# Nanobody variants against an insect calcium-binding protein

The starting design is a 122-residue nanobody (VHH) that sits on a largely helical surface of a calcium-binding protein from Neoptera. CDR1 and CDR2 lie along one helical stretch, while CDR3 reaches across to a second, meeting acidic and hydrophobic side chains on the way.

Target sequence: MSISDFRKKKLLFLFNVFFDVNQSGEIDVKDFELAIERVCQLRGWQKDTPKNKETYDLMMEIWTGLRSKADKDNDGQVSVDEWCNMWDAYAKDPSSVMDWQNAYMNFMFDLEDASHDGGIDVTEFTLVCSSYGLEKTECEEAFAKMSQGQSEVTREQFAALWKEYFAAEDVNAPGNYIFGKTSF

Starting nanobody: QVQLVETGGGLVQPGGSLRLSCTASGYEFEFYSMNWVRQAPGKGLEWLSGINGGGDRIYYVDSVKGRFTISRDNAKNTLYLQMNSLQPDDTAVYFCARGYGAYSYLYRITYWGQGTQVTVSS

Predicted starting complex, target first:
């Protein structure tokens, strides 16, 4: 594995904070179930409501895509090594992007664009990122860096920052801040 | 390799009905939402309807609600669109599409069929 230390730290942050939600050391269907609960609690979407059920369907479809591509030994779990290898392949050839990777990016954008006006502002970004345990002031700083001083980030800009998160070696690249963390 | 193949298009008079079918292969059909999208001559894409993997959550755009019925048969890997009370402005190429979620957003669609032509004319 020839992933740089900097890029590996970014991959491990995403693994441990955003995907390995129950801190089991492996990603499985229970992590996705917990992520659904977290998102619905953040938005106030009660169980058995349309928004709750839509989130469930979307997240389970993302899990199916992830499992089918990354779970090589078919044990229902995705290891940190499988995780790192998969995103490294994406970073080295973005045209090889997996459907679930794009689906998750769009899910995150939609979650952070709570007003549904096509742009993420600092308030929306900070709400989501701080729900994962990051300090609000750090999230605000991250937004300023990723937006390069703009008041909103569009879906197109977010997609470009998303790709940069996984590929960039430059510790100052704006894409490094897309998940609210300012240093690795 | 994901493949989606639509059938059942054709010429129909105003007020008539058609049933479109879409046969899916190359993926675990029952775990993914499916969609119908159309493109009228010289127009952009219009999302029409979506159905989740289990078939228990169904969505329609207002303009077809009550006239069109989406359904799926997971044993046959087949998606359907029953179209009733067809009007000339329903004339379009109809696409079967796989995306993430049964929601109405075109940006979530990742795989498209080749489309089937529906023409409504008197």
């Amino acid at each position: 594995m020839s992933i740089s230390d900097f890029r590996k730290k970014k991959l491990l942050f995403l693994f441990n904070v955003f995907f390995d939600v129950n801190q089991s050391g492996e990603i499985d269907v229970k992590d996705f179930e917990l992520a659904i609960e977290r998102v619905c609690q953040l938005r106030g979407w009660q169980k058995d409501t349309p928004k709750n059920k839509e989130t469930y369907d979307l997240m389970m479809e993302i899990w199916t895509g992830l499992r089918s591509k990354a779970d090589k030994d078919n044990d229902g779990q995705v290891s940190v090594d499988e995780w790192c290898n998969m995103w490294d392949a994406y970073a080295k050839d973005p045209s090889s992007v997996m459907d679930w990777q794009n689906a998750y990016m769009n899910f995150m954008f939609d979650l952070e664009d709570a007003s549904h006006d096509g742009g993420i502002d600092v308030t929306e970004f900070t709400l989501v990122c701080s729900s994962y345990g990051l300090e609000k002031t750090e999230c605000e700083e991250a937004f300023a860096k990723m937006s390069q001083g703009q008041s909103e980030v569009t879906r197109e800009q977010f997609a470009a920052l998303w790709k940069e998160y996984f590929a960039a070696e430059d510790v100052n690249a704006p894409g490094n801040y897309i998940f609210g963390k300012t240093s690795f | 390799q994901v493949q989606l193949v639509e059938t059942g298009g054709g010429l129909v008079q105003p007020g008539g009905s058609l049933r479109l079918s879409c046969t899916a292969s190359g993926y675990e059909f029952e775990f993914y939402s499916m969609n119908w999208v159309r493109q009228a001559p010289g127009k952009g894409l219009e999302w029409l309807s979506g159905i989740n993997g289990g078939g228990d959550r169904i969505y329609y755009v207002d303009s077809v609600k009550g006239r069109f019925t989406i359904s799926r048969d997971n044993a046959k890997n087949t998606l359907y669109l029953q179209m009733n009370s067809l009007q000339p402005d329903d004339t379009a190429v109809y696409f079967c599409a796989r995306g993430y979620g049964a929601y109405s957003y075109l940006y979530r669609i990742t795989y498209w069929g080749q489309g089937t032509q529906v023409t409504v004319s008197s």

All structures and effects on binding described here come from computation, not experiment. Numbering runs sequentially along each chain and follows no antibody scheme. Each variant is built on the best design so far, called the template, and compared with it. Changes are always in the binder.

## 1. S33->G

In CDR1, S33 hydrogen-bonds to target E61 through both its backbone and its side chain. With glycine there, predicted binding is reduced.

The variant cannot be placed reliably on the target. Glycine removes the hydroxyl and loosens the backbone, either of which could weaken the hold on E61.

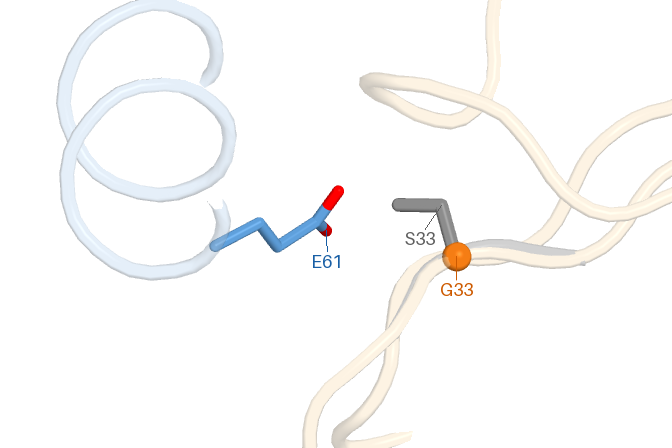
S33->G laid onto the template's pose beside target E61, with the old side chain gray, the new residue orange and the target blue. Each close-up shows one of several predicted models, with close polar atoms joined by dashes; a bond that most other predictions lack is treated as absent in the text.

## 2. Y107->R + T110->V

In CDR3, Y107 rests against target N106, D110 and R155 and hydrogen-bonds to D110, while binder T110 touches target D99. Computed binding goes down.

No dependable binding arrangement emerges. Arginine might pair with target D110, but it would also bring positive charge near target R155. The valine's share of the loss is unknown.

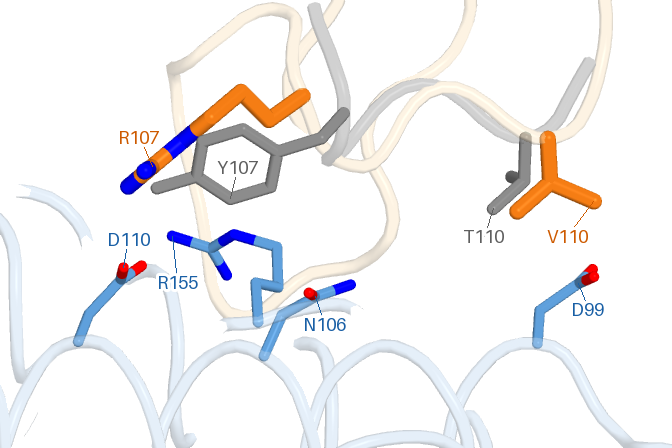
Y107->R + T110->V overlaid on the template's pose, with target D99, N106, D110 and R155.

## 3. F31->Y + Y32->F + Y111->W

F31 and Y32 in CDR1 both lean on target T64, and Y111 in CDR3 touches and hydrogen-bonds to target D99. Predicted binding is improved, and all three changes enter the template.

Y31 and F32 stay on T64, with F32 also reaching target E61, while W111 only grazes D99. Elsewhere, binder Y100 gains a hydrogen bond to D99, and binder Y107 stops packing against target D110. The rings may fit better as a group, but no single change can be credited.

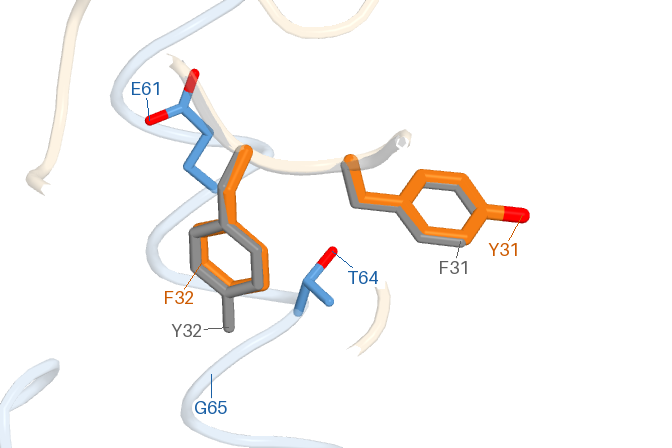
F31->Y and Y32->F beside target E61, T64 and G65.

## 4. F32->Y + Y100->F + G101->L

F32 contacts target E61 and T64. In CDR3, Y100 nestles among target E61, I62, D99, W100 and A103, hydrogen-bonding to D99, and the G101 backbone bonds to E61. Computed binding goes down sharply.

The modelled placement is too uncertain to give contacts. Leucine could crowd the backbone's close approach to E61, although this variant alone cannot separate that from the ring swaps.

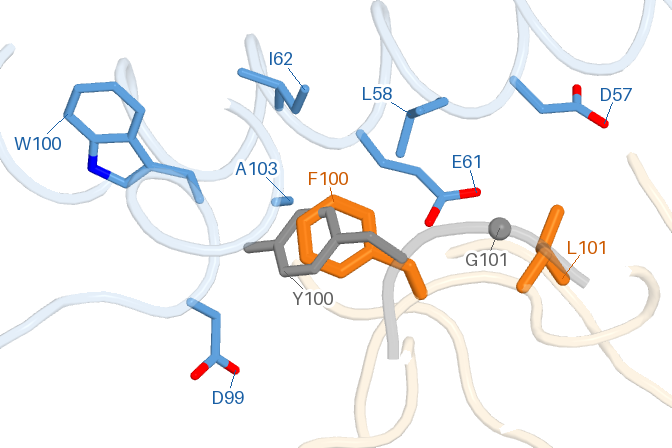
Y100->F and G101->L among target D57, L58, E61, I62, D99, W100 and A103.

## 5. S33->Y + Y59->R + R108->Y

S33 bonds to target E61, Y59 in CDR2 touches and hydrogen-bonds to target E54, and R108 in CDR3 forms a salt bridge with target D110. Replacing all three greatly reduces predicted binding.

There is no trustworthy pose to inspect. A tyrosine may be too large for the serine's place, but polar contacts are being disturbed at several sites at once.

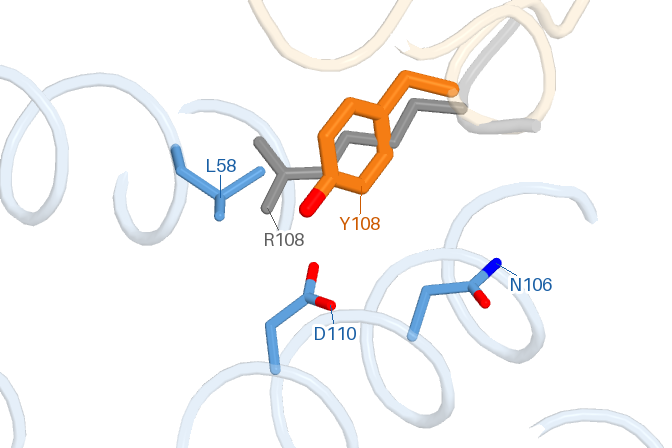
R108->Y laid onto the template's pose near target L58, N106 and D110.

## 6. Y107->F + R108->L

In this template, Y107 lies against target N106 and R155 and hydrogen-bonds to D110 and R155, while R108 pairs with target D110. Predicted binding is much reduced.

The nanobody finds no well-defined position. Neither new side chain can hydrogen-bond, so a likely cost is leaving the target's D110 carboxylate without a polar partner.

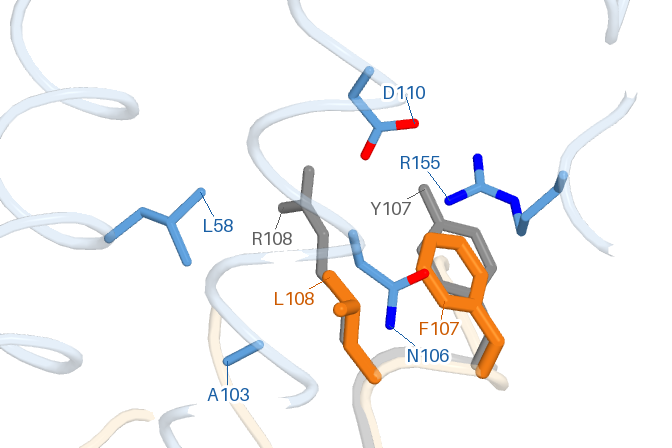
Y107->F + R108->L superimposed on the template's pose, with target L58, A103, N106, D110 and R155.

## 7. G101->L + A102->G + Y107->R

G101 offers its backbone to target E61, A102 has no lasting target contact, and Y107 engages target N106, D110 and R155. The result is a large drop in computed binding.

New contacts cannot be assigned with confidence. Both L101 and R107 appear in earlier unfavorable combinations, which casts suspicion on each, and a glycine at 102 might also alter the loop's shape.

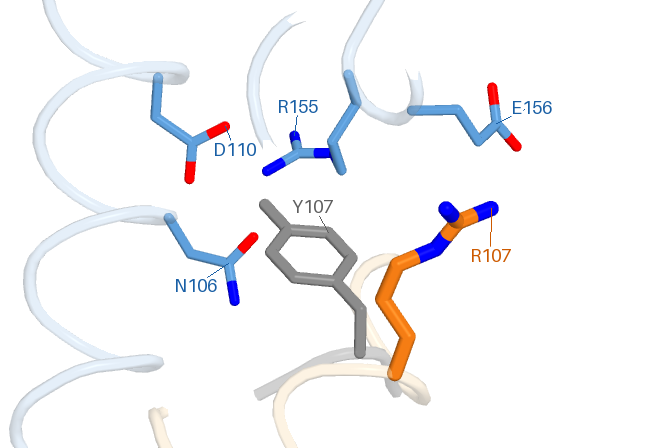
Y107->R on the template's pose, beside target N106, D110, R155 and E156.

## 8. R57->Y + Y100->H + W111->K

R57 in CDR2 makes a salt bridge with target D57 while lying against the like-charged target K53. Y100 occupies the patch around target I62, W100 and A103, and W111 brushes target D99. Predicted binding is strongly reduced.

The complex is poorly defined. Losing the salt bridge and putting a smaller, more polar ring on a partly hydrophobic patch are both plausible causes.

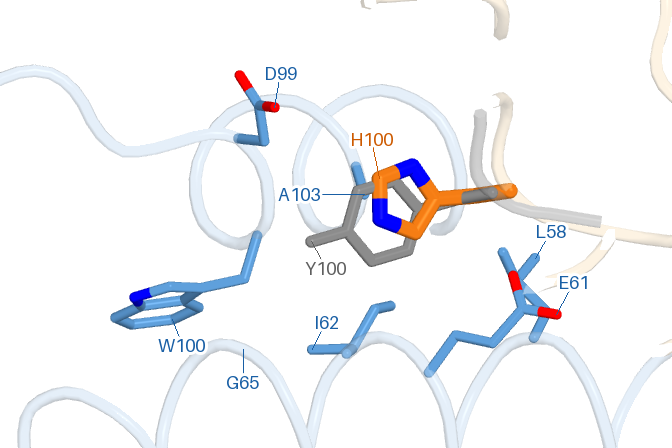
Y100->H with target L58, E61, I62, D99, W100 and A103.

## 9. F32->S + S33->H + R108->Y

F32 covers target E61 and T64, S33 bonds to E61, and R108 pairs with target D110. Here computed binding goes far down.

No reliable pose results. The CDR1 changes remove a ring and replace a small hydrogen-bonding residue with a bulkier one, which could mask whatever the tyrosine at 108 does.

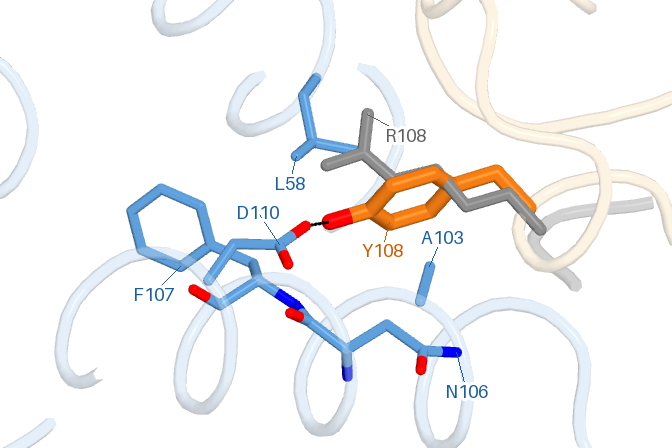
R108->Y near target L58, A103, N106, F107 and D110.

## 10. Y100->W + Y107->D

These CDR3 tyrosines serve different sites: Y100 sits by target I62, D99 and A103, and Y107 by target N106, D110 and R155. Predicted binding is reduced by a wide margin.

The variant's orientation is uncertain. Tryptophan may be too bulky for the first site, while aspartate gives up ring packing and would put a negative charge near target D110.

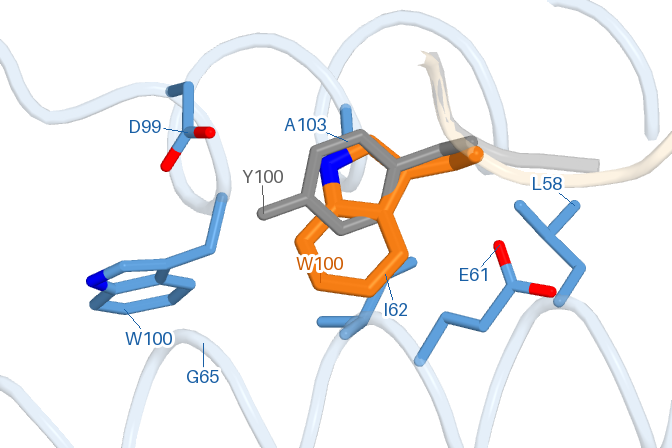
Binder Y100->W overlaid on the template's pose, among target L58, E61, I62, D99, W100 and A103.

## 11. S33->H + R57->E + T110->K

S33 bonds to target E61, R57 touches target K53 and pairs with target D57, and T110 rests on target D99. Computed binding goes down steeply.

The prediction settles on no clear arrangement. Glutamate could be repelled by D57, and histidine may fit poorly against E61. Any attraction between the new lysine and D99 appears insufficient to compensate.

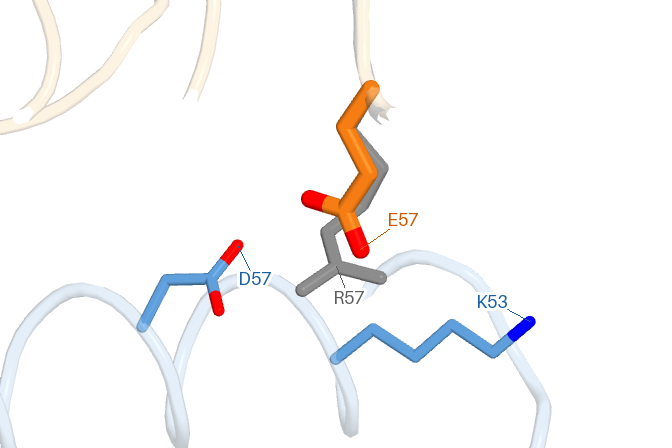
R57->E laid onto the template's pose beside target K53 and D57.

## 12. F32->Y + I109->A

F32 lies on target E61 and T64, whereas I109 in CDR3 makes no consistent contact with the target. Predicted binding is greatly reduced.

There is no dependable pose, and the old contacts do not explain the loss. Isoleucine might support CDR3 from within the nanobody, a job alanine would do less well.

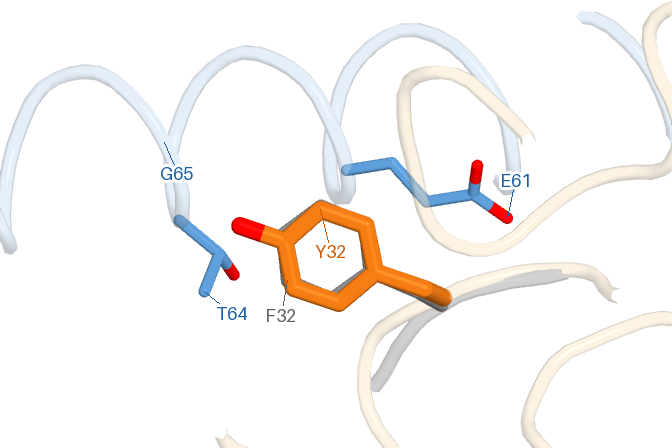
F32->Y superimposed on the template's pose, with target E61, T64 and G65.

## 13. F32->Y + Y100->F

One hydroxyl is added to F32, next to target E61 and T64, and another is taken from Y100, which hydrogen-bonds to target D99. Computed binding goes up substantially, making this the new template.

Y32, the starting residue restored, keeps the packing and hydrogen-bonds to the backbone of target G65. F100 still contacts target E61, I62, D99, W100 and A103, without the bond to D99. Binder Y107 loses its hydrogen bond to target R155. A plain ring probably suits the partly hydrophobic site at binder position 100.

Variant 4 differs from this one only by G101->L, which points to the leucine as its problem.

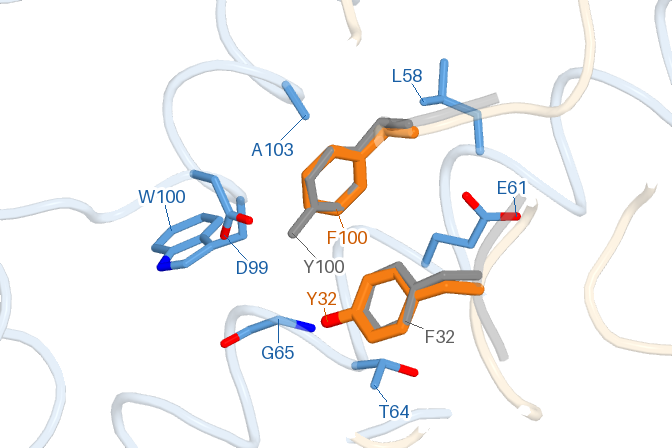
F32->Y + Y100->F with target L58, E61, T64, G65, D99, W100 and A103.

## 14. F100->Y

This returns the hydroxyl to the ring lying among target E61, I62, D99, W100 and A103. Predicted binding is markedly reduced, so F100 stays.

Tyrosine regains the bond to D99 and touches target L58, but loses contact with target W100. Binder R57 also has its charge close to target K53. The new hydrogen bond apparently does not repay the cost of drawing the hydroxyl out of water or shifting the ring.

This sequence is also variant 12 with I109 intact, and it does hold a defined pose, consistent with a supporting role for that isoleucine.

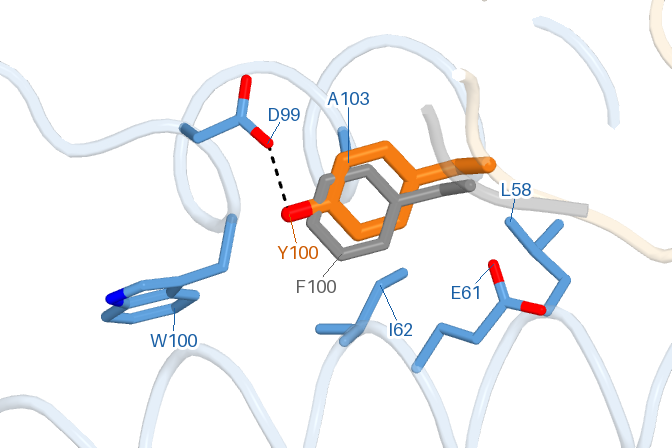
F100->Y among target L58, E61, I62, D99, W100 and A103.

## 15. R108->Y

R108 meets the target through its salt bridge with D110. With tyrosine in its place, predicted binding is improved, and the change is carried forward.

Y108 hydrogen-bonds to target D110 and to the backbone of target N106 and F107, while fitting against target L58, A103 and N106. Its neighbor Y107 gains a backbone hydrogen bond to N106 and recovers its bond to target R155. Tyrosine seems to satisfy the carboxylate while adding packing that arginine lacks here. The losses in variants 5 and 9 therefore probably stem from the accompanying changes, although their template also differs.

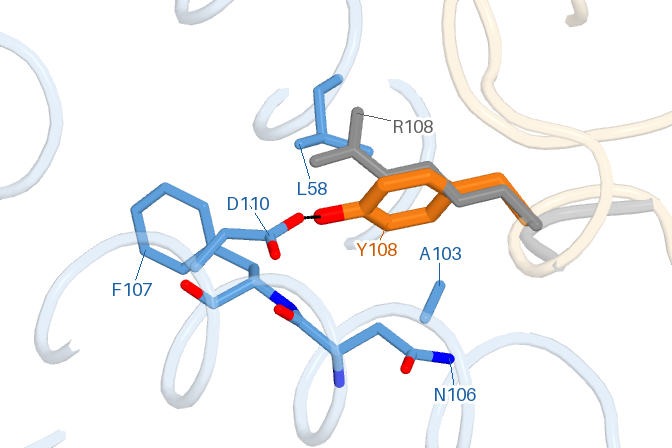
R108->Y beside target L58, A103, N106, F107 and D110.

## 16. Y32->R + R57->E

Y32 rests on target E61 and T64 and bonds to the G65 backbone. R57 touches target K53 and pairs with target D57. Computed binding goes down heavily, and the template is retained.

Both new residues form salt bridges, R32 with E61 and E57 with K53, and binder T110 gains a hydrogen bond to target D99. However, the Y32 contacts and the bridge to D57 vanish, and binder Y31 leaves T64. Exposed charge pairs may be poor compensation for aromatic packing, though neither change is isolated.

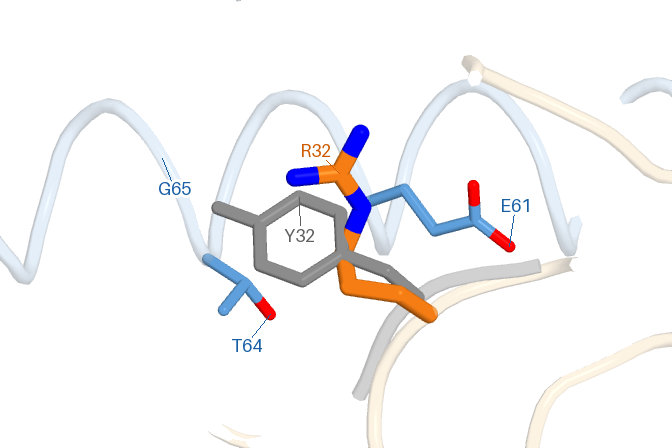
Y32->R near target E61, T64 and G65.

## What this target wants from a binder

The best design is variant 15, whose predicted binding is greatly improved over the start. It carries F31->Y + Y100->F + R108->Y + Y111->W, and its interface is modelled with confidence.

Final nanobody: QVQLVETGGGLVQPGGSLRLSCTASGYEFEYYSMNWVRQAPGKGLEWLSGINGGGDRIYYVDSVKGRFTISRDNAKNTLYLQMNSLQPDDTAVYFCARGFGAYSYLYYITWWGQGTQVTVSS

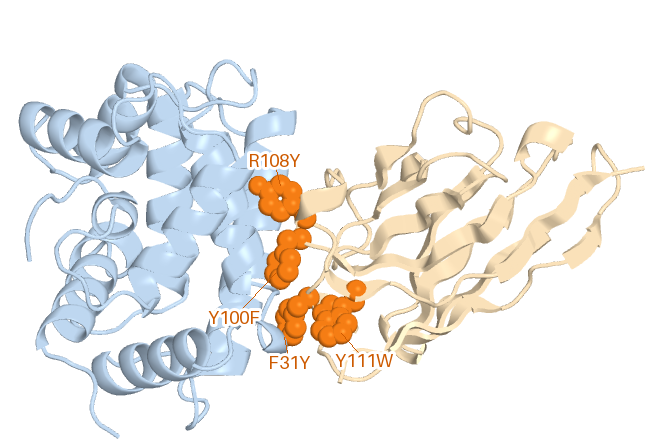
The whole final complex, with the target pale blue, the binder pale orange and side chains that differ from the start as orange spheres.

The predictions favor aromatic side chains matched to their surroundings. The clearest cases, each isolated by a single change, are phenylalanine over tyrosine at binder position 100, facing target I62, W100 and A103, and tyrosine over arginine at 108, where it both packs and bonds to target D110. Binder Y31 and Y32 cover target T64, and Y107 combines packing with hydrogen bonds around target N106, D110 and R155, though these positions are only changed in combination.

Around target E61, the predictions favor small residues: serine at binder position 33 and glycine at 101. Binder E28, R57 and R98 supply modelled salt bridges to target R67, D57 and D99, respectively, and I109 seems worth keeping for loop support.

They disfavor bulk at 33 or 101, loss of the S33 hydroxyl, and combinations that put charges in place of the rings at 32 or 107 or leave target D110 without a polar partner.